Client: My target is an Asp23/Gls24 family envelope stress response protein. What kind of site does it offer?

Consultant: An exposed strand edge, flanked by helices and an arginine-rich stretch.

Client: The target sequence is: MSTAEQQADPPGVLRRARDRGRIEVFPSVVAAMAGHAAVACYGVMGMSARGLRDGVAQLLRRENLDRGVDVHEVDGQLVIDVYVIVEYGTRITAVAQNLQSTVRFEVQRLLGVPVGEVNVFVQGVHEDTPSG

My starting minibinder, 83 residues long, is: MAVFEHDGLALAIEKDEKTGEYILYLGKSEKEREFFEKLKKKAKKSLDPASYEKIKEEFKNKVENKNLTLSELIELAIEEIEK

The two are predicted to dock like this:
Amino acid sequence: MSTAEQQADPPGVLRRARDRGRIEVFPSVVAAMAGHAAVACYGVMGMSARGLRDGVAQLLRRENLDRGVDVHEVDGQLVIDVYVIVEYGTRITAVAQNLQSTVRFEVQRLLGVPVGEVNVFVQGVHEDTPSG
Amino acid sequence: MAVFEHDGLALAIEKDEKTGEYILYLGKSEKEREFFEKLKKKAKKSLDPASYEKIKEEFKNKVENKNLTLSELIELAIEEIEK
């Protein structure tokens, strides 16, 4: 039985460096970048783990932010699905639009990866304790 | 040529000796473990162990004791391949 079965690399991106070079980026890194960018956006309280059927878990730790992001490739372009928890009282549409723009900008600018779609899924709303 | 791990991120820099092209691989240490382990074996065959450890330590020293964002870490790695 051969163990030489080669697995195709995950979607990567070629970014031409200054002279001669390129960057091959796994989707998991794109997910981490998207998560880091998302939590920096106004009104975003954290990422949401997409596998939680009993509720919304807030992801705040740097090494876990990618768990709220799905990245896949369609026709050579990235599709980035971002699952977030937003702050109570914010305009969810404005938060989502800003998040889409920010994630697209960060990924394209830094990695040179063509981004086809950024889809924002609001999984929950974080409420402050009532002040009485 | 070398594989680095920092804050769950795995970075590998490889040089194609035929073209002189540098390739920077970016992944998550745990998710892409098999891929980066293959590169570690390849790097050890391409470099003597002392050279491998020196390159690893030099990059670690550049990132150690800094509160680098993920973007800043990636930019630093890109700068290393553009020299």

Consultant: The structures and binding changes we discuss are all computational predictions, not observations. Each variant is built on the incumbent, the best design so far, and compared with it. Substitutions are always in the binder.

Client: Tighter or looser binding after S71D/I74V?

Consultant: Much tighter, by prediction, so this becomes the incumbent. In the binder's third helix, S71 only grazes the target and I74 lies against target M33 and L110. After the change the pose shifts: D71 forms salt bridges with target R16 and R18, while V74 rests on target R18 and I23. An acid facing arginines plausibly helps, but neither substitution can take the credit alone.

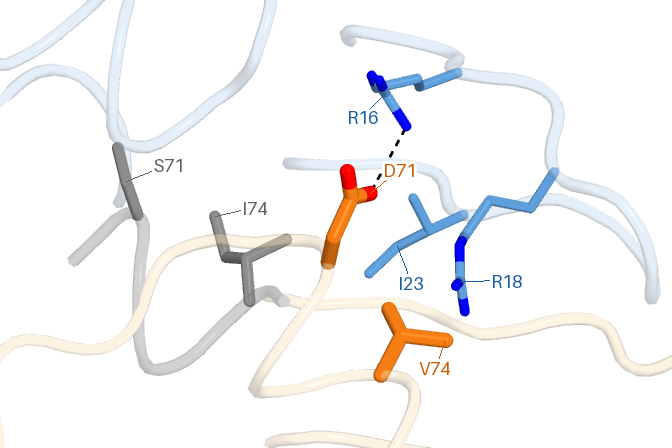
S71D/I74V near target R16, R18 and I23, with the old binder laid onto the new pose, old side chains gray, new ones orange and target residues blue. Here and below, any dashes link polar atoms that lie close in one sampled model; the text follows the consensus of the predictions, so the two can differ.

Client: Does L9Y improve affinity?

Consultant: No, predicted affinity is steady, and the incumbent stays. Leucine in the second strand just brushes target V29, whereas tyrosine settles against V29 and A32. Elsewhere, binder K28 loses its links to target E63 and D66, so gains and losses may cancel.

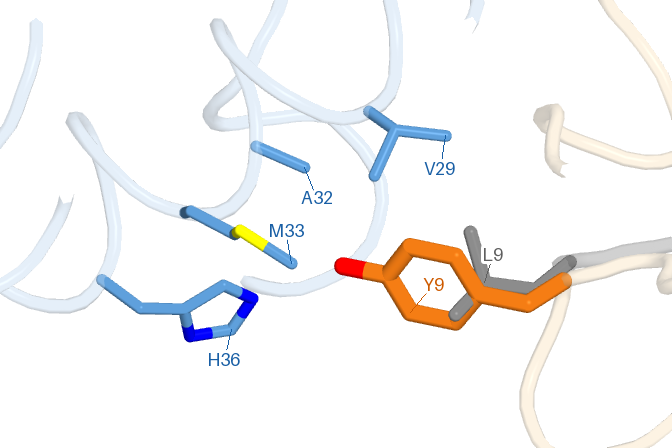
L9Y beside target V29, A32, M33 and H36.

Client: In the model, does I78W tighten or loosen the complex?

Consultant: It loosens it greatly. Isoleucine in the third helix touches target R20, and tryptophan reaches R18 as well, while binder K28 loses a hydrogen bond to target E63. The ring may be too bulky here, though the contacts hardly explain so large a drop.

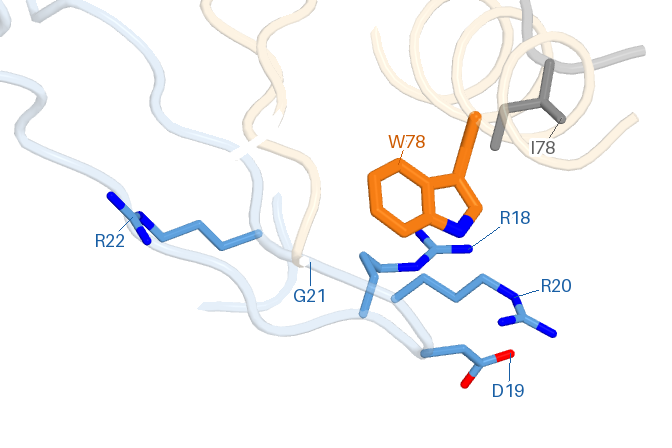
I78W beside the target stretch from R18 to R22.

Client: Tighter or looser with K31E?

Consultant: Looser, in the prediction. Either side chain in this binder loop touches target S28, but glutamate puts a negative charge near target D66. Giving up a positive charge beside that acid probably costs something, and repulsion may add to it.

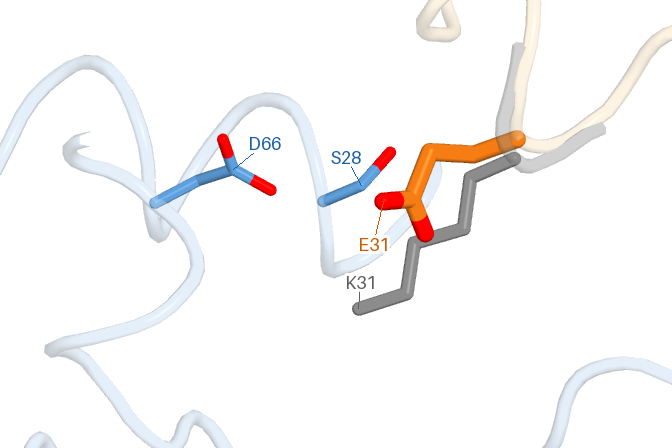
K31E with target S28 and D66.

Client: Can you tell me whether L70R improves affinity?

Consultant: No, predicted affinity drops sharply. Leucine in the third helix nestles against target I23, V25 and L111, with a backbone hydrogen bond to target L110. The arginine variant cannot be placed reliably, so its contacts are unknown. A charge presumably suits this hydrophobic patch poorly.

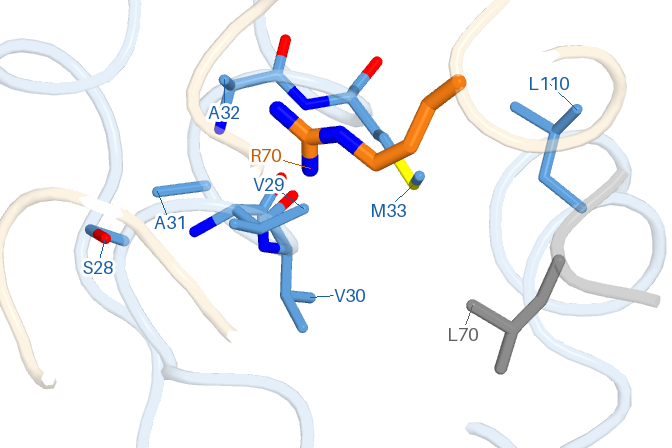
L70R laid onto the earlier pose, near target V29, A32, M33 and L110.

Client: Does E75Y tighten or loosen the modelled complex?

Consultant: It loosens it considerably. Glutamate, further along that helix, forms salt bridges with target R18 and R20, while tyrosine finds no lasting partner. Lost charge pairing is the likely cause.

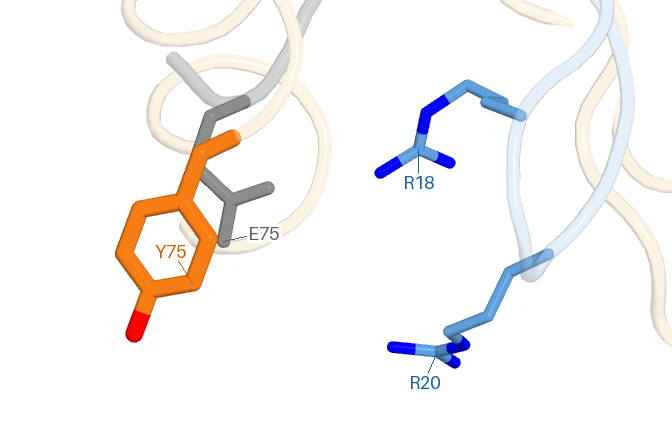
E75Y with target R18 and R20.

Client: And after E75R, tighter or looser?

Consultant: Far looser, as computed. The same salt bridges disappear, and arginine makes no stable contact in their place. Being long and polar is apparently not enough: facing the target's arginines, this position seems to need a negative charge.

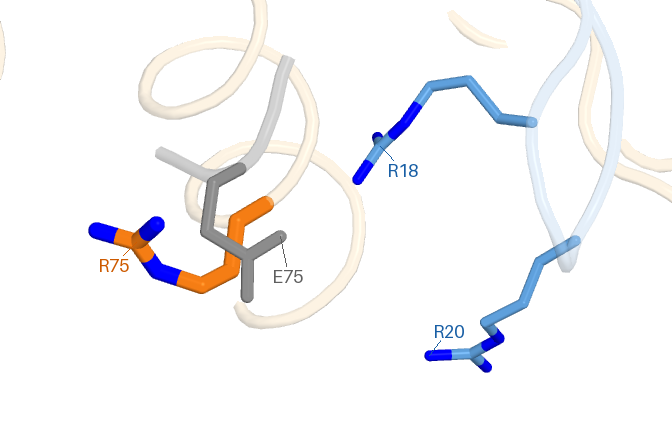
E75R with target R18 and R20.

Client: Is affinity improved by L24F/I78V?

Consultant: No, predicted affinity barely moves, so the incumbent stands. In the binder's third strand, phenylalanine keeps leucine's backbone hydrogen bonds to target R22 and E24, still touches target I23, and adds R18. Valine gives up isoleucine's contact with target R20, and binder D71 loses its bridge to target R18. The substitutions could be individually harmless or could offset each other.

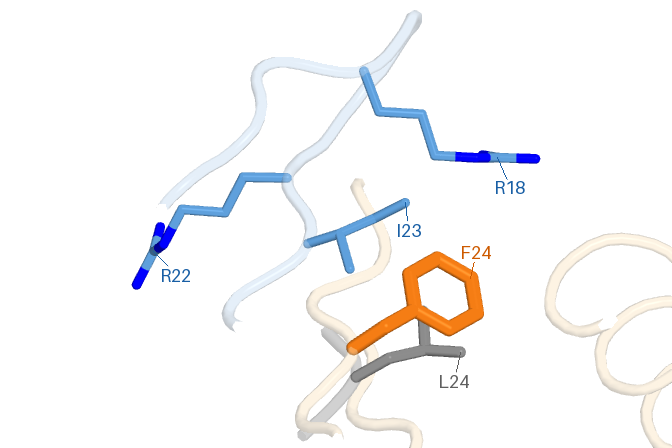
L24F beside target R18, R22 and I23.

Client: In the model, does I23T/T69S tighten or loosen the complex?

Consultant: It loosens it. Threonine in the third strand touches target R22, as isoleucine does. In the loop before the third helix, binder T69 rests on target L110, whereas serine only skims R109 and L110. Both substitutions remove nonpolar surface, which may matter, but their effects cannot be separated.

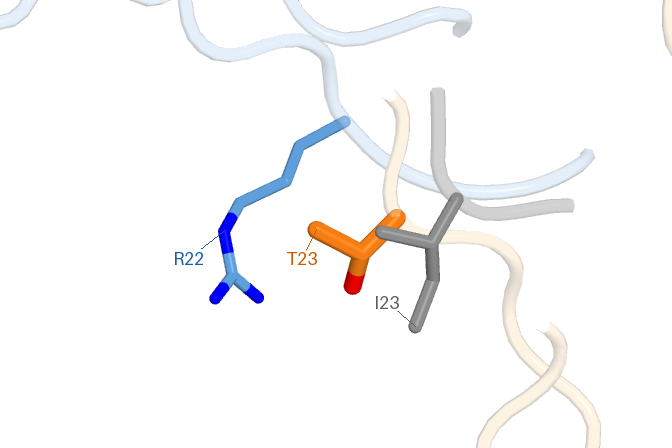
Binder substitution I23T beside target R22.

Client: Tighter or looser binding after K31Y?

Consultant: Looser, by prediction. Tyrosine keeps the contact with target S28 and adds a hydrogen bond to target D66, while binder K28 loses its bond to target E63. As with glutamate, the missing positive charge may be what counts.

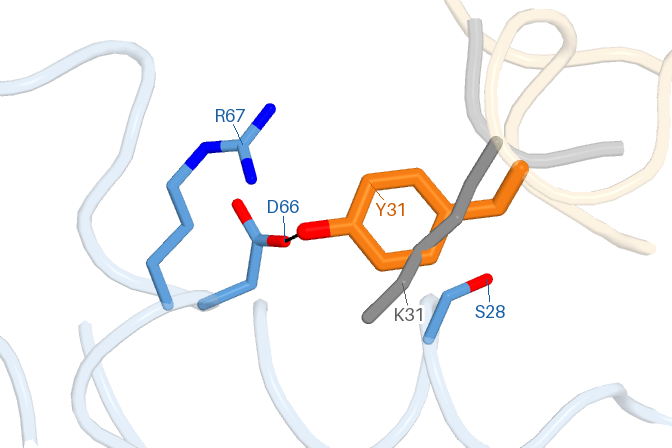
K31Y with target S28, D66 and R67.

Client: Does D71E improve affinity?

Consultant: No, computed affinity drops. Both acids bridge to target R16 and R18, so the contacts leave this unexplained. Perhaps the shorter aspartate holds its charge in place with less flexibility to lose.

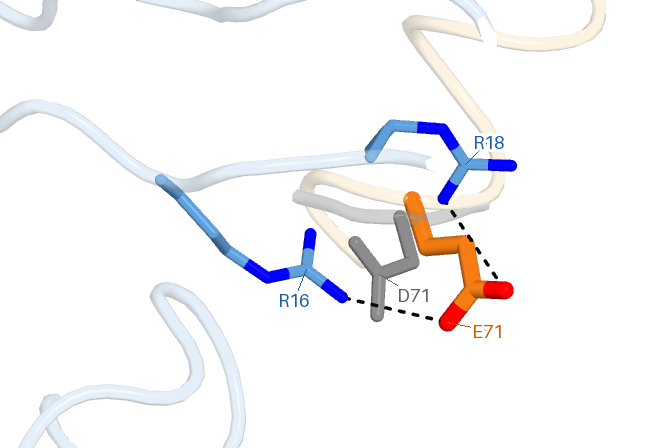
D71E with target R16 and R18.

Client: Does the modelled complex tighten or loosen with F36L?

Consultant: It loosens a great deal. Phenylalanine in the binder's first helix lies against target F26, and with leucine there is no trustworthy pose to inspect. Leucine is hydrophobic too, which suggests that the ring's size or flat shape matters.

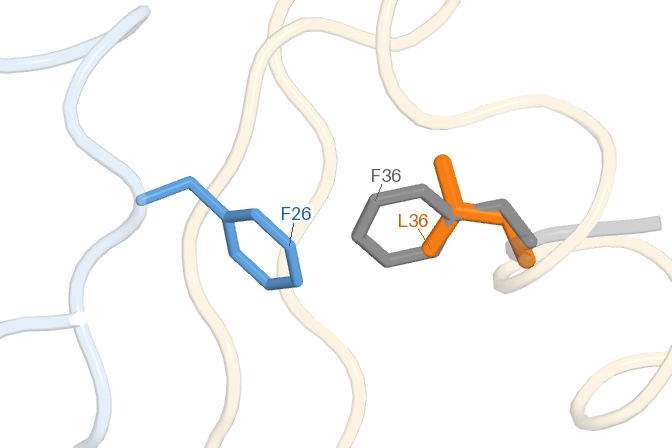
F36L beside target F26.

Client: Tighter or looser after E32D?

Consultant: Predicted binding is looser. Either acid in this loop touches target F26 and hydrogen-bonds to target S28. Nearby contacts shift, however: binder K28 loses its bonds to target E63 and D66, while binder K31 gains a bridge to D66. The shorter side chain may force the loop to adjust.

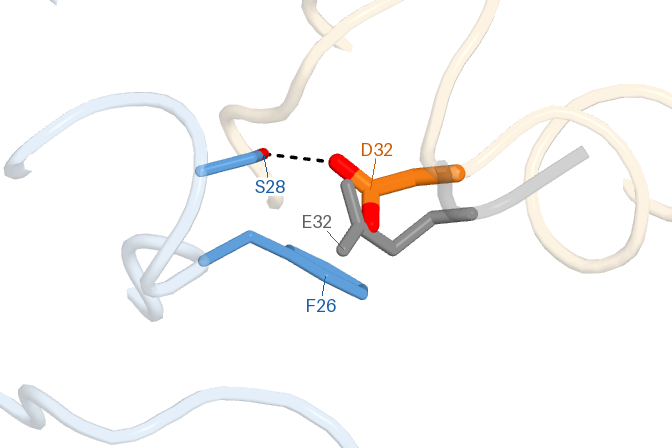
E32D with target F26 and S28.

Client: Would K62F improve affinity?

Consultant: Yes, predicted affinity improves, and K62F joins S71D/I74V in the incumbent. Lysine in the second helix has no persistent contact with the target, whereas phenylalanine lies against target M33. Covering that nonpolar methionine with a ring is a plausible gain. Other contacts also change, including a new hydrogen bond from binder N65 to target R109.

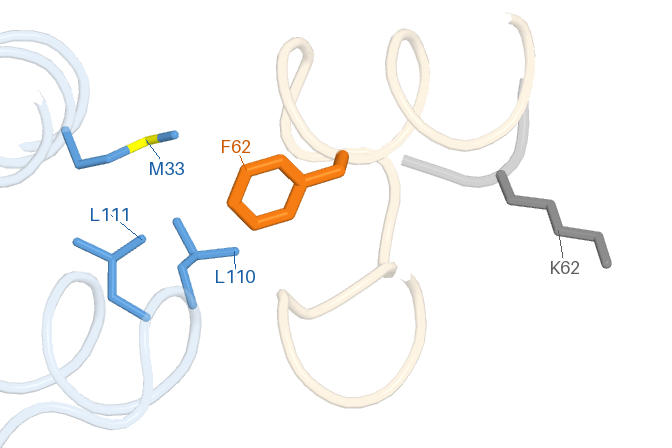
K62F near target M33, L110 and L111, with the old binder laid onto the new pose.

Client: In the model, does N65M/D71N tighten or loosen the complex?

Consultant: It loosens it. Methionine in the loop keeps asparagine's contact with target L110 and adds M33 and H36, but forfeits the hydrogen bond to target R109. Neutral N71 loses the salt bridges to target R16 and R18 and merely grazes target I23. The polar losses probably outweigh the added packing, though each substitution's share is unknown.

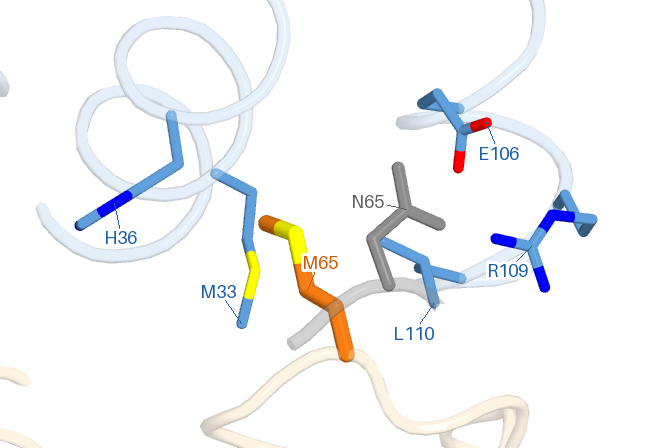
N65M near target M33, H36, R109 and L110.

Client: Tighter or looser with L9Y on the current incumbent?

Consultant: Tighter, by prediction, and it is carried forward. Leucine scarcely reaches target V29 and M33, while tyrosine sits against V29, A32 and M33. Binder K28 also moves against target V29 and A32, losing its bridge to D66. Only K62F distinguishes this from the earlier, neutral L9Y variant, so the two rings may cooperate around target M33.

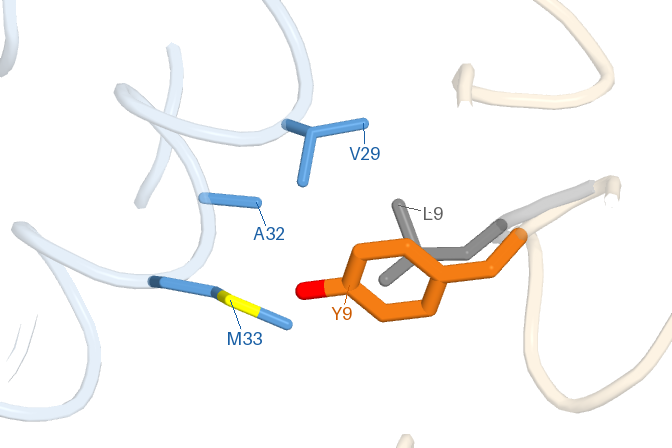
L9Y beside target V29, A32 and M33.

Client: Does E75D raise affinity?

Consultant: No, expected affinity is steady, and the incumbent keeps glutamate. Both acids form a salt bridge with target R18. Set beside tyrosine and arginine, this suggests that charge matters more than length here.

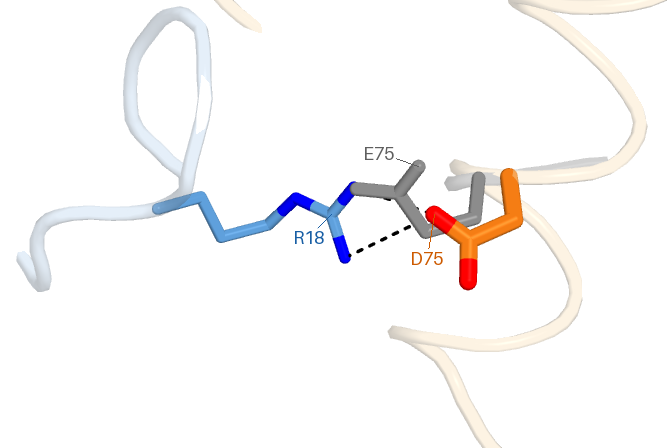
E75D with target R18.

Client: Does E32I tighten or loosen the computed complex?

Consultant: It loosens it severely. Isoleucine still touches target F26 but cannot make glutamate's hydrogen bond to target S28, and binder Y9 loses contact with target M33. Aspartate keeps the hydrogen bond and costs less, so both a polar tip and sufficient reach seem useful.

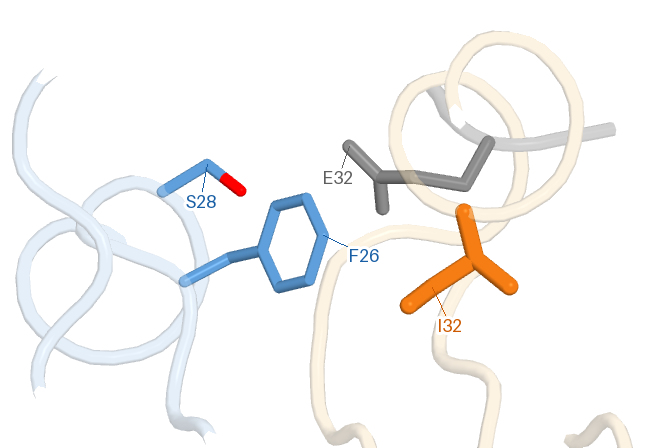
E32I with target F26 and S28.

Client: Which design ranks best overall?

Consultant: The one carrying L9Y/K62F/S71D/I74V. It is predicted to bind far better than the start, with a confidently modelled interface.

Its sequence is: MAVFEHDGYALAIEKDEKTGEYILYLGKSEKEREFFEKLKKKAKKSLDPASYEKIKEEFKNFVENKNLTLDELVELAIEEIEK

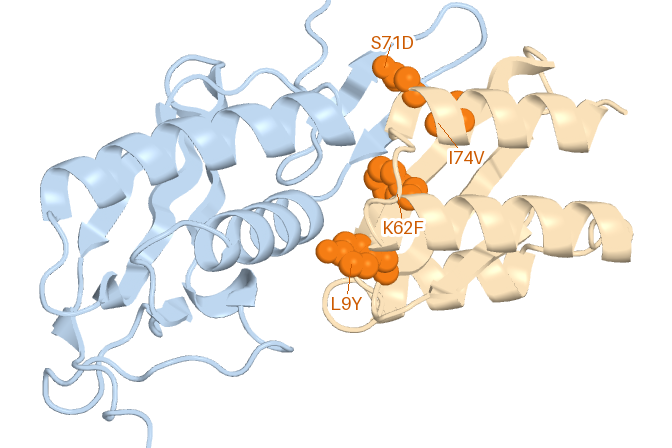
The whole final complex, with the target pale blue, the binder pale orange and the side chains of L9Y/K62F/S71D/I74V as orange spheres.

Client: What does this target want from a binder?

Consultant: The predictions favor a strand whose backbone, at binder Y22, L24 and L26, pairs with the target from R20 to F26. Around it they favor hydrophobic cover: binder L70 against target I23 and L111, V74 against target R18 and I23, and aromatic Y9 and F62 together at target M33. Near target F26 and S28, binder F35 supplies packing, and the preferred residues are phenylalanine at 36, glutamate at 32 and lysine at 31, although F36 is not among the final contacts. Facing target R16 and R18, they favor acids: aspartate at binder position 71 and either acid at 75.

They argue against a charge at binder position 70, tryptophan at 78, removing the acid at 75, or trimming positions 23 and 69 together. Extra contacts alone do not ensure better predicted binding, and a substitution that is neutral in one background can help in another.